# Mutating an antibody Fv against SdhE

The target was the FAD assembly factor SdhE from Alphaproteobacteria.

Target sequence: MRSIRRGIKEMDILLKGFADENLAQMDDETLEIYEAILNENDQDLYQWVTGQAAAPEPLAGLIKTISQTYQK

Starting Fv, with heavy (HC) and light (LC) chains each numbered sequentially: VH: EVQLVESGGGLVQPGGSLRLSCAASGFTFSDYAIHWVRQAPGKGLEWVARIDPEDGDTRYADSVKGRFTISADTSKNTAYLQMNSLRAEDTAVYYCARTRTIGGVTRYPLRYWGQGTLVTVSS VL: DIQMTQSPSSLSASVGDRVTITCRASQDLYYSRYNYLAWYQQKPGKAPKLLIYWASNLASGVPSRFSGSGSGTDFTLTISSLQPEDFATYYCQQSDDEPWTFGQGTKVEIK

Here is the predicted structure of the unmutated complex.
């Protein structure tokens, strides 16, 4: 519960930072996929972005981009 | 600013051939799959073919397999539909459309469509 | 191939009416978290316009009076308050398995 909660806070920061830098350049399909990502629960998002679980197929590409943009 | 423009439609006799073009602009062509969807006069929509320009993967409806070939030229931002052995039932407006390719999966529906080009197959 | 069946084939309704169109797939459209069902609007002489993706997600720029619901094999498009610009033909379409297939269409006429 400890490291998962801390990772979820980092997820909120990561998603906000990604949106702040990328939203204006996203095409409509990517914006719609990003909206679907924002509607997913935070624990699933954390697992997908960190690679602990596979992202759903239609989200996988954008999740990968989000992970690579803000993580080493 | 995303644009898809079909061309190459016209009147052709049964057994003849046509090549349709789908010229794309306003987006990175290789990031999207291109589809052809047709609509016979007064009828519904029928999916025809898809190409993923990243790896050249193609798929066809059974009604056109062996007669139609979809291709893409990424240097020209253009997809093509080569239609051979045309039949009267191929008469339709042909639309090109794009889907965003994400991880090689093409399950996102058809967000952007061209205006269509009419193919008439008649004696 | 997945067959898509729409009902009704056509309807007439008045401005302000609630309109419901149904779509049934011959196979379950659920895969990897979503139902791969879309709804399109097509006006005469125009290309189809995407309304709903993955069964219930409203496409960008589509008025909120449009909504999609359902899962598995049974899906519904609802127009909560029909407007004069909504006269069109509506198609459902599955993107779960190739070949992608469309319903036969539902024509909506405004009285």
């Amino acid at each position: 519960m400890r490291s998962i909660r801390r990772g979820i806070k980092e997820m909120d920061i990561l998603l906000k930072g990604f949106a702040d830098e990328n939203l204006a350049q996203m095409d409509d399909e990517t914006l719609e996929i990003y909206e679907a990502i924002l509607n997913e629960n935070d624990q699933d998002l954390y697992q997908w972005v960190t690679g602990q679980a596979a992202a759903p197929e239609p989200l996988a590409g954008l999740i990968k981009t989000i992970s690579q943009t803000y993580q080493k | 600013e995303v644009q898809l423009v079909e061309s190459g439609g016209g009147l052709v006799q049964p057994g003849g051939s046509l090549r349709l073009s789908c010229a794309a602009s306003g987006f990175t062509f290789s990031d999207y799959a291109i589809h052809w969807v047709r609509q016979a006069p007064g009828k519904g929509l029928e999916w025809v073919a898809r190409i993923d320009p990243e790896d050249g993967d193609t798929r066809y409806a059974d009604s056109v397999k062996g007669r139609f070939t979809i291709s893409a030229d990424t240097s020209k931002n253009t997809a093509y539909l080569q239609m051979n052995s045309l039949r009267a039932e191929d008469t339709a407006v042909y639309y090109c459309a794009r889907t965003r390719t994400i991880g090689g999966v093409t399950r996102y529906p058809l967000r952007y469509w061209g205006q269509g080009t009419l193919v008439t197959v008649s004696s | 191939d997945i067959q898509m069946t729409q009902s009704p084939s056509s309807l007439s309704a008045s401005v302000g009416d609630r309109v419901t169109i149904t779509c049934r797939a011959s196979q379950d459209l659920y895969y990897s978290r979503y139902n791969y069902l879309a709804w399109y609007q097509q006006k005469p002489g125009k290309a189809p316009k995407l309304l709903i993706y993955w069964a219930s997600n409203l496409a960008s720029g589509v008025p909120s009076r449009f909504s999609g619901s359902g899962s598995g094999t049974d899906f519904t498009l609802t127009i909560s308050s029909l407007q004069p610009e909504d006269f069109a033909t509506y198609y459902c379409q599955q993107s779960d398995d190739e070949p992608w297939t469309f319903g036969q269409g539902t024509k909506v006429e405004i009285k």

Binding was never measured; every structure and outcome here came from a computational prediction.

## Round 1: HC p.Tyr112Arg and LC p.Tyr53Phe

HC Tyr112, in CDR-H3, hydrogen-bonded to target Asp28 and lay against both it and Glu29. LC Tyr53, a framework residue, rested on target Glu32 and hydrogen-bonded to its backbone. For this pair, the predicted consequence was improved binding, and the variant became the template, the design on which further mutations were made.

Arg112 formed a salt bridge with Asp28. Phe53 stayed against Glu32 without the hydrogen bond, while LC Ser60 gained one to that glutamate. The new charge pair was a plausible source of the gain, although the mutations were not separated.

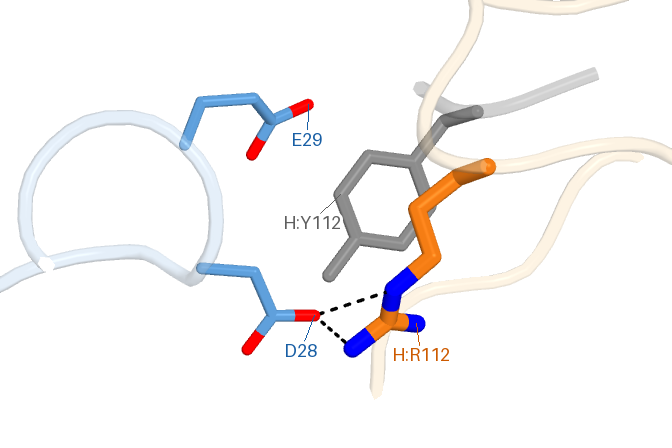
HC p.Tyr112Arg beside target Asp28 and Glu29, with the old side chain gray, the new one orange and target residues blue. Each close-up shows one of several predicted models, with close polar atoms joined by dashes; the description keeps to bonds found in a majority of the models.

## Round 2: LC p.Tyr31Ile and LC p.Arg33Tyr

In CDR-L1, Tyr31 leaned on target Glu57, while Arg33 made salt bridges to Glu40 and Asp44 and touched Trp48 and Pro56. When we introduced these mutations, the model showed looser binding, so the template stood.

Ile31 had no stable contact, Tyr33 reached only Pro56, and LC Ser32 lost its hydrogen bond to the Glu57 backbone. Removing a cation from between acidic side chains probably contributed.

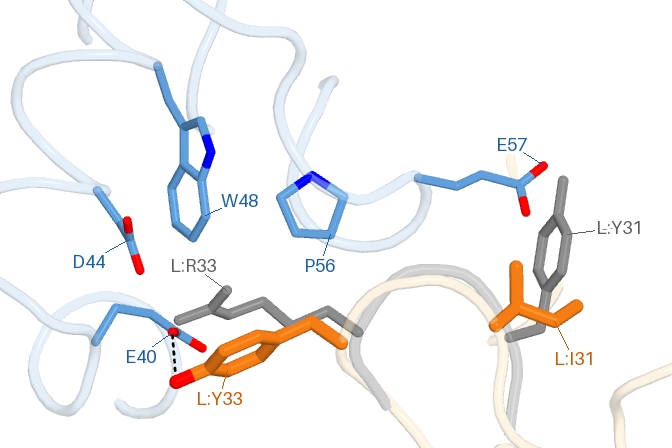
LC p.Arg33Tyr and p.Tyr31Ile with target Glu40, Asp44, Trp48, Pro56 and Glu57.

## Round 3: HC p.Gly104Ser and HC p.Arg112Tyr

Gly104, in CDR-H3, only grazed target Glu57, and Arg112 held its salt bridge to Asp28. We looked at these together, and the prediction was reduced binding. Neither was kept.

Ser104 found no lasting partner. Tyr112 recovered its original contacts in place of the salt bridge, and HC Arg100 lost its hydrogen bond to target Thr30. This fitted a preference for positive charge at 112, though losing glycine's flexibility could also have mattered.

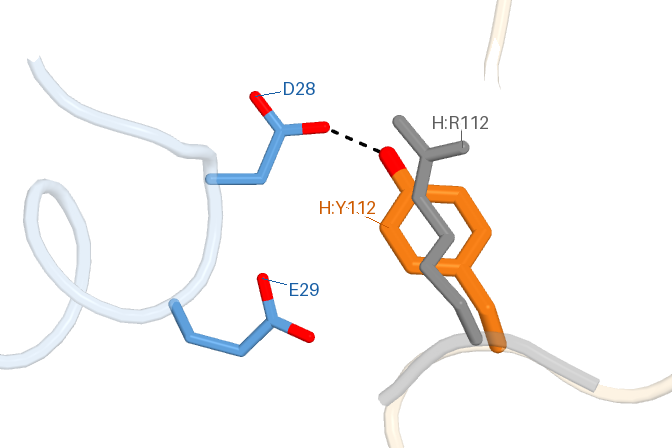
HC p.Arg112Tyr with target Asp28 and Glu29.

## Round 4: HC p.Arg100Leu and LC p.Tyr34Arg

HC Arg100, in CDR-H3, paired with target Asp27, lay along Glu29 and hydrogen-bonded to Thr30. LC Tyr34, in CDR-L1, hydrogen-bonded to Glu40 and covered Pro58 and Leu59. The computed binding call was a large loss, and the template was unchanged.

The model could not place this Fv reliably, so there were no new contacts to read. I suspected that leucine was a poor match for the carboxylates, and arginine for the nonpolar patch.

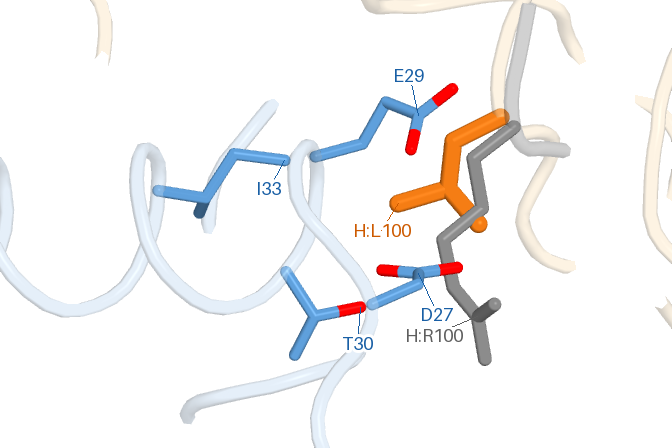
HC p.Arg100Leu, laid onto the earlier design's pose, with target Asp27, Glu29, Thr30 and Ile33.

## Round 5: HC p.Arg100Lys and HC p.Val105Thr

Arg100 engaged target Asp27, Glu29 and Thr30, and further along CDR-H3, Val105 sat against Ile33 in the template. As I read the prediction, this pair was a gain for binding, and it became the new template.

Lys100 kept the Asp27 salt bridge and the Glu29 contact but let go of Thr30. Thr105 lay against Glu57. Nearby, HC Ile102 picked up target Thr30 and Leu62, and HC Thr106 took over Ile33. The loop seemed to have seated better while retaining its charge, though either mutation could have been responsible.

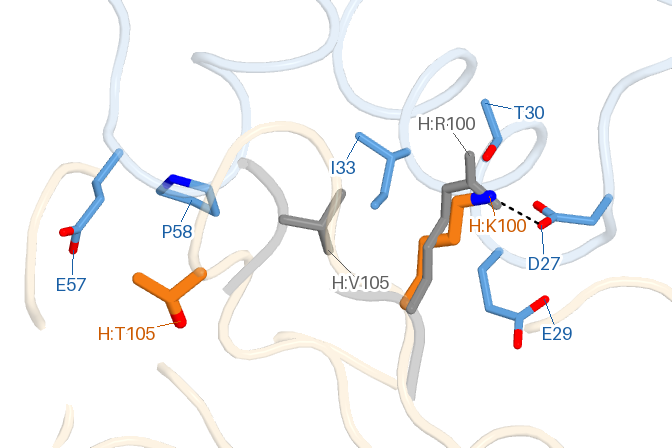
HC p.Arg100Lys and p.Val105Thr with target Asp27, Glu29, Thr30, Ile33 and Glu57.

## Round 6: HC p.Tyr32Phe, LC p.Ser32Thr and LC p.Tyr34Arg

HC Tyr32, in CDR-H1, hydrogen-bonded to target Asp27, and LC Ser32 to the Glu57 backbone. LC Tyr34 spanned Glu40, Pro58 and Leu59. With these mutations in place, predicted binding was weaker than for the template, which we retained.

Phe32 and Thr32 touched their old partners without hydrogen bonding. Arg34 formed a salt bridge with Glu40 but gave up Leu59, and LC Arg33 no longer lay against Glu40. The added charge pair apparently did not repay those losses.

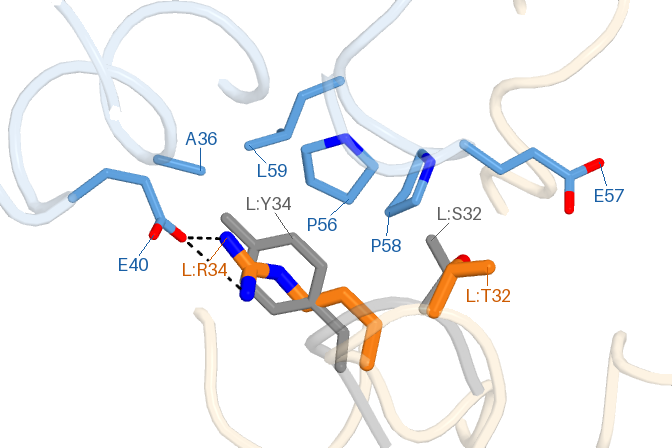
LC p.Tyr34Arg and p.Ser32Thr with target Glu40, Glu57, Pro58 and Leu59.

## Round 7: HC p.Arg98Phe, HC p.Ile102Phe and HC p.Arg111Phe

Within CDR-H3, Arg98 paired with target Glu29, and Ile102 touched Thr30, Gly61 and Leu62. Arg111 lay across Asp28, Glu29 and Glu32, forming salt bridges to Asp28 and Glu32. The modelled consequence was much worse binding, and the variant was dropped.

Phe98 still touched Glu29, Phe111 touched Glu29 and Glu32, and Phe102 shifted to Thr30 and Ile33. The rings supplied contact but no counter-charge, probably a costly exchange on such an acidic helix.

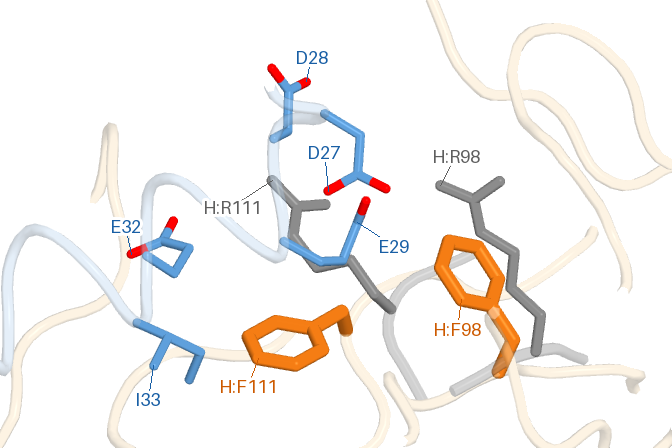
HC p.Arg111Phe and p.Arg98Phe with target Asp27, Asp28, Glu29 and Glu32.

## Round 8: HC p.Thr106Leu, HC p.Tyr108Leu and LC p.Ser32Ile

HC Thr106 rested on target Ile33. HC Tyr108, also in CDR-H3, lay over Glu29, Glu32 and Ile33 and hydrogen-bonded to Glu32, while LC Ser32 held the Glu57 backbone. On introducing these mutations we saw far looser predicted binding and kept the template.

No trustworthy pose emerged. Each mutation replaced a hydroxyl-bearing side chain with hydrocarbon, so lost hydrogen bonds were a reasonable guess, but I could not apportion the effect.

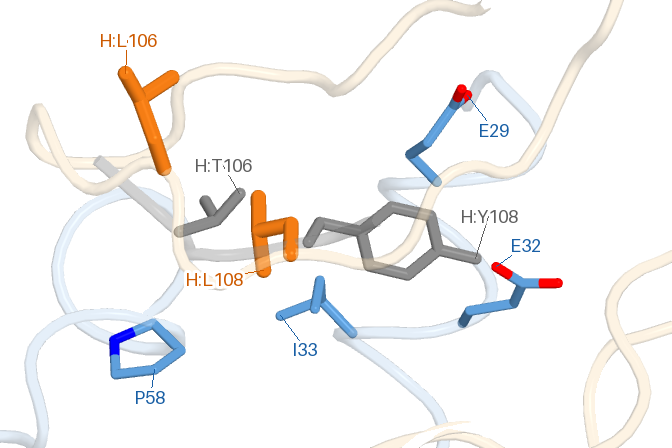
HC p.Tyr108Leu and p.Thr106Leu with target Glu29, Glu32, Ile33 and Pro58.

## Round 9: HC p.Arg112Val and LC p.Tyr31Leu

HC Arg112 was paired with target Asp28, and LC Tyr31 lay against Glu57. This combination came back with a prediction of reduced binding and was not carried forward.

Val112 merely brushed Glu29, and Leu31 made no consistent contact. As in round 2, the LC Ser32 hydrogen bond disappeared, suggesting that the ring at 31 helped to position its neighbour. The lost Asp28 salt bridge probably added to the cost.

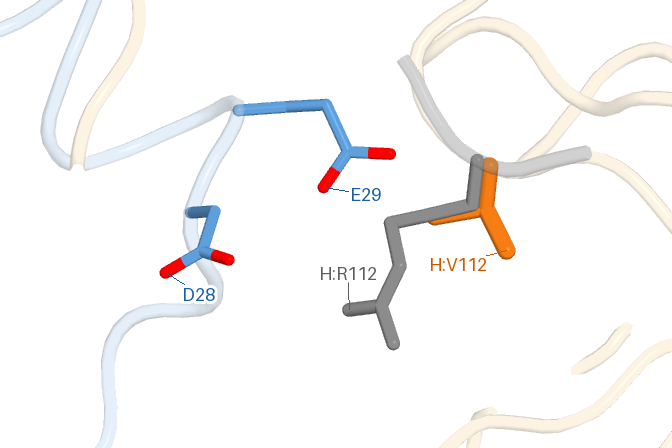
HC p.Arg112Val with target Asp28 and Glu29.

## Round 10: LC p.Ser32Asp and LC p.Phe53Arg

Ser32 hydrogen-bonded to the backbone of target Glu57, and framework Phe53 rested on Glu32. The predicted call against SdhE was a loss, leaving the template as it was.

Asp32 preserved the backbone bond and touched Pro56, but brought its negative charge close to that of Glu57. Arg53 hydrogen-bonded to the Glu32 backbone without forming a salt bridge. HC Ile102 also slipped off Thr30 and Leu62, and HC Thr106 off Ile33. Repulsion and poorer CDR-H3 seating were both plausible causes.

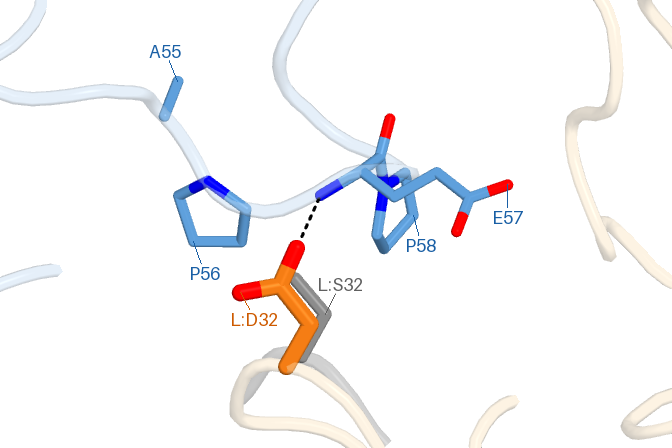
LC p.Ser32Asp with target Ala55, Pro56, Glu57 and Pro58.

## Round 11: HC p.Tyr32Lys, HC p.Arg111Met and LC p.Asn57Tyr

HC Tyr32 hydrogen-bonded to target Asp27, HC Arg111 bridged Asp28 and Glu32, and LC Asn57, in CDR-L2, only skimmed Ala36. To my eye, the prediction amounted to a large loss for binding, and the template stayed.

Some new contacts looked attractive: Lys32 paired with Asp27, and Tyr57 met Ala36 and hydrogen-bonded to Glu40. Met111 even covered the same residues as arginine, but without salt bridges, which suggested that charge mattered there beyond shape. Meanwhile, HC Asp31 came close to the like-charged target Asp27, and HC Ile102 and Thr106 lost contacts.

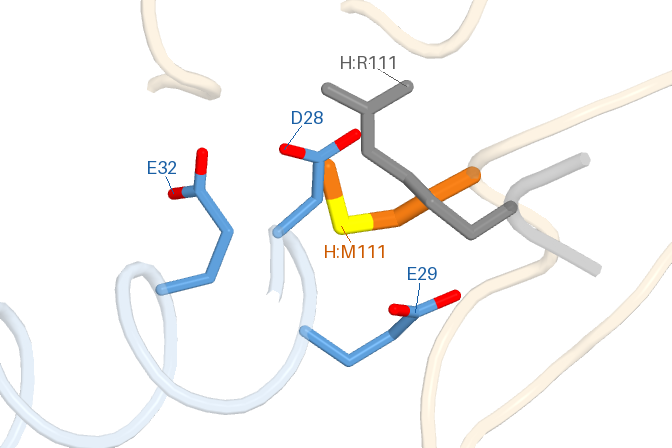
HC p.Arg111Met with target Asp28, Glu29 and Glu32.

## Round 12: HC p.Gly103Leu, HC p.Arg111His and LC p.Tyr31Ile

HC Gly103, in CDR-H3, made glancing contact with target Gly61. HC Arg111 bridged Asp28 and Glu32, and LC Tyr31 leaned on Glu57. With these substitutions, computed binding was much weaker than for the template, and none was kept.

Leu103 reached Gly61 and Lys64. His111 touched Glu29 and hydrogen-bonded to Glu32 but lost Asp28; being shorter and mostly neutral, histidine was probably a poor stand-in for arginine. Ile31 again lost Glu57, and the LC Ser32 hydrogen bond went too.

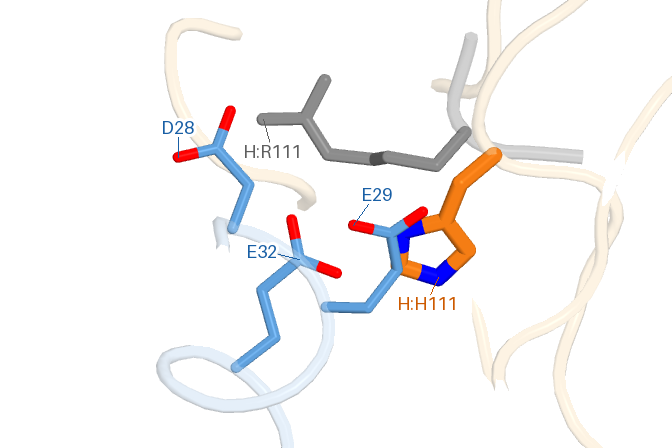
HC p.Arg111His with target Asp28, Glu29 and Glu32.

## Round 13: HC p.Thr101Ile, LC p.Ala59Val and LC p.Asp96Tyr

Neither HC Thr101 in CDR-H3 nor LC Asp96 in CDR-L3 had a stable target contact, and LC Ala59, in CDR-L2, just grazed Glu32. The predicted consequence here was improved binding, and this variant became the template.

Val59 settled against target Glu32, while HC Tyr108 stopped lying against that residue but kept its hydrogen bond. Ile101 and Tyr96 remained without partners, so the contacts explained little. Better filling at 59, or removing a negative charge from an Fv facing an acidic surface, might have helped.

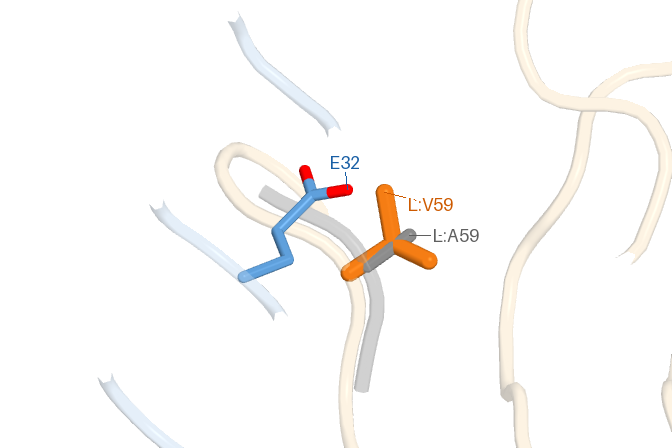
LC p.Ala59Val with target Glu32.

## Round 14: HC p.Thr105Ser and HC p.Arg111Asp

Thr105 touched target Glu57, and Arg111 still bridged Asp28 and Glu32. Once we introduced this pair, the model indicated far looser binding, so we stayed with the template.

The complex could not be modelled with confidence. The serine only removed a methyl group, whereas the aspartate would have put a negative charge among carboxylates, making it the likelier cause.

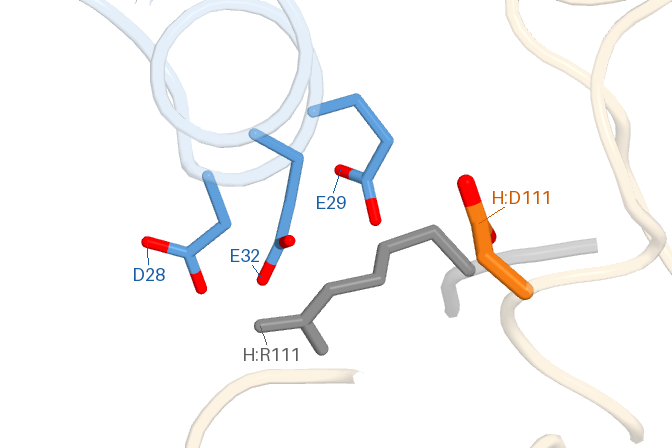
HC p.Arg111Asp with target Asp28, Glu29 and Glu32.

## Round 15: HC p.Lys100Tyr and HC p.Arg111Gly

Lys100 paired with target Asp27 and Arg111 with Asp28 and Glu32, and both lay along Glu29. We examined them together, and the prediction was sharply reduced binding. The template was retained.

Again there was no dependable pose. Removing both cations presumably left much of the acidic cluster without partners, and glycine also gave up the surface that arginine had covered.

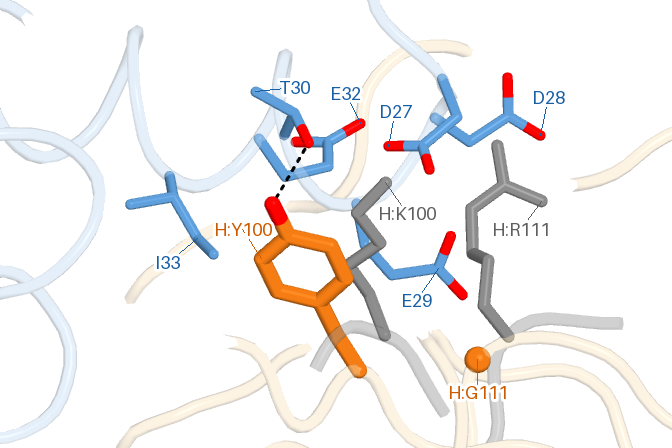
HC p.Lys100Tyr and p.Arg111Gly with target Asp27, Asp28, Glu29 and Glu32.

## Round 16: LC p.Tyr31His, LC p.Ser32Asn and LC p.Tyr34Gly

Tyr31 and Ser32 held target Glu57, while Tyr34 hydrogen-bonded to Glu40 and covered Pro58 and Leu59. The modelled binding call was a loss, and the mutations were discarded.

His31 hydrogen-bonded to Glu57, Asn32 bonded to it backbone to backbone, and LC Arg33 gained bonds to the backbone of target Ala54 and Ala55. Gly34, however, scarcely reached Pro58, and HC Ile102 and Thr105 lost contacts. The new polar bonds apparently could not replace the missing ring and the CDR-H3 packing.

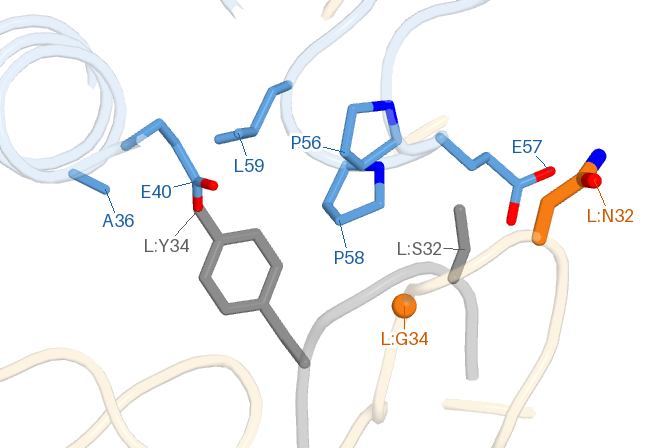
LC p.Ser32Asn and p.Tyr34Gly with target Glu40, Glu57, Pro58 and Leu59.

## Round 17: HC p.Arg107His and LC p.Arg33Trp

HC Arg107, in CDR-H3, formed a salt bridge with target Glu57. LC Arg33 paired with Glu40 and Asp44 and touched Trp48 and Pro56. As I saw it, the prediction was a loss for binding, and the template stood.

His107 had no persistent contact. Trp33 lay against Asp44, Trp48 and Pro56 but could make no salt bridges. As with tyrosine in round 2, an aromatic ring seemed not to compensate for the charge, though the loss at 107 confounded this.

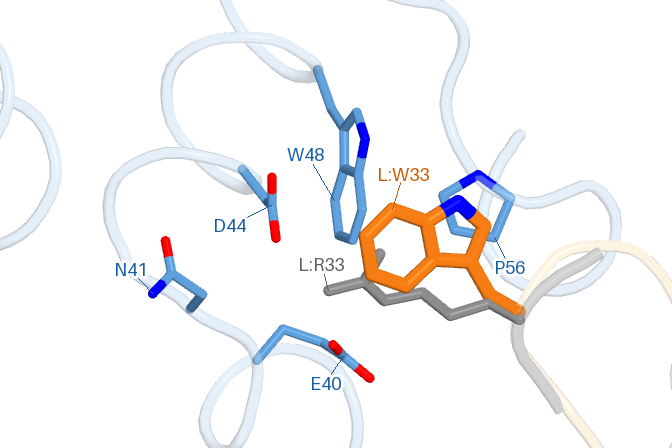
LC p.Arg33Trp with target Glu40, Asp44, Trp48 and Pro56.

## The resulting Fv

The best design came from round 13. It carried HC p.Arg100Lys, p.Thr101Ile, p.Val105Thr and p.Tyr112Arg, with LC p.Tyr53Phe, p.Ala59Val and p.Asp96Tyr. It was predicted to bind far better than the starting Fv, with a confidently modelled interface.

Final sequence: VH: EVQLVESGGGLVQPGGSLRLSCAASGFTFSDYAIHWVRQAPGKGLEWVARIDPEDGDTRYADSVKGRFTISADTSKNTAYLQMNSLRAEDTAVYYCARTKIIGGTTRYPLRRWGQGTLVTVSS VL: DIQMTQSPSSLSASVGDRVTITCRASQDLYYSRYNYLAWYQQKPGKAPKLLIFWASNLVSGVPSRFSGSGSGTDFTLTISSLQPEDFATYYCQQSYDEPWTFGQGTKVEIK

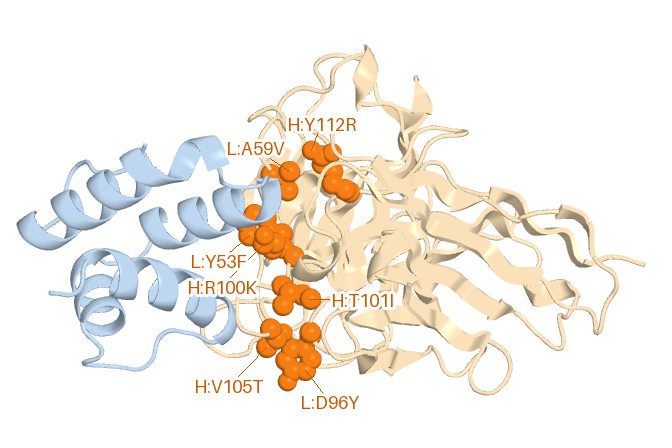
The whole final complex, with the target pale blue, the binder pale orange and side chains that differ from the start as orange spheres.

## What SdhE asked of a binder

Above all, the predictions favored long, positively charged side chains facing target Asp27, Asp28, Glu29 and Glu32, supplied by HC Arg98, Lys100, Arg111 and Arg112. Every variant that replaced Arg111 fared far worse, although each carried other mutations. Arginine also appeared to suit LC 33, opposite target Glu40 and Asp44, and HC 107, opposite Glu57.

Around these charges, the predictions favored tyrosines that could cover surface or donate a hydrogen bond: HC Tyr32 at target Asp27, HC Tyr108 at Glu32 and Ile33, LC Tyr31 at Glu57, and LC Tyr34 at Glu40, Pro58 and Leu59. The small LC Ser32 suited the Glu57 backbone. HC Ile102 and Thr106, with LC Trp54, covered nonpolar surface around target Ile33, Pro58 and Leu62, and LC Phe53 and Val59 fitted against Glu32.

The predictions argued against exchanging the paired cations for neutral side chains, placing acids beside the target's carboxylates, or stripping hydrogen-bonding hydroxyls wholesale. Extra contacts elsewhere did not rescue designs that had given up the central salt bridges.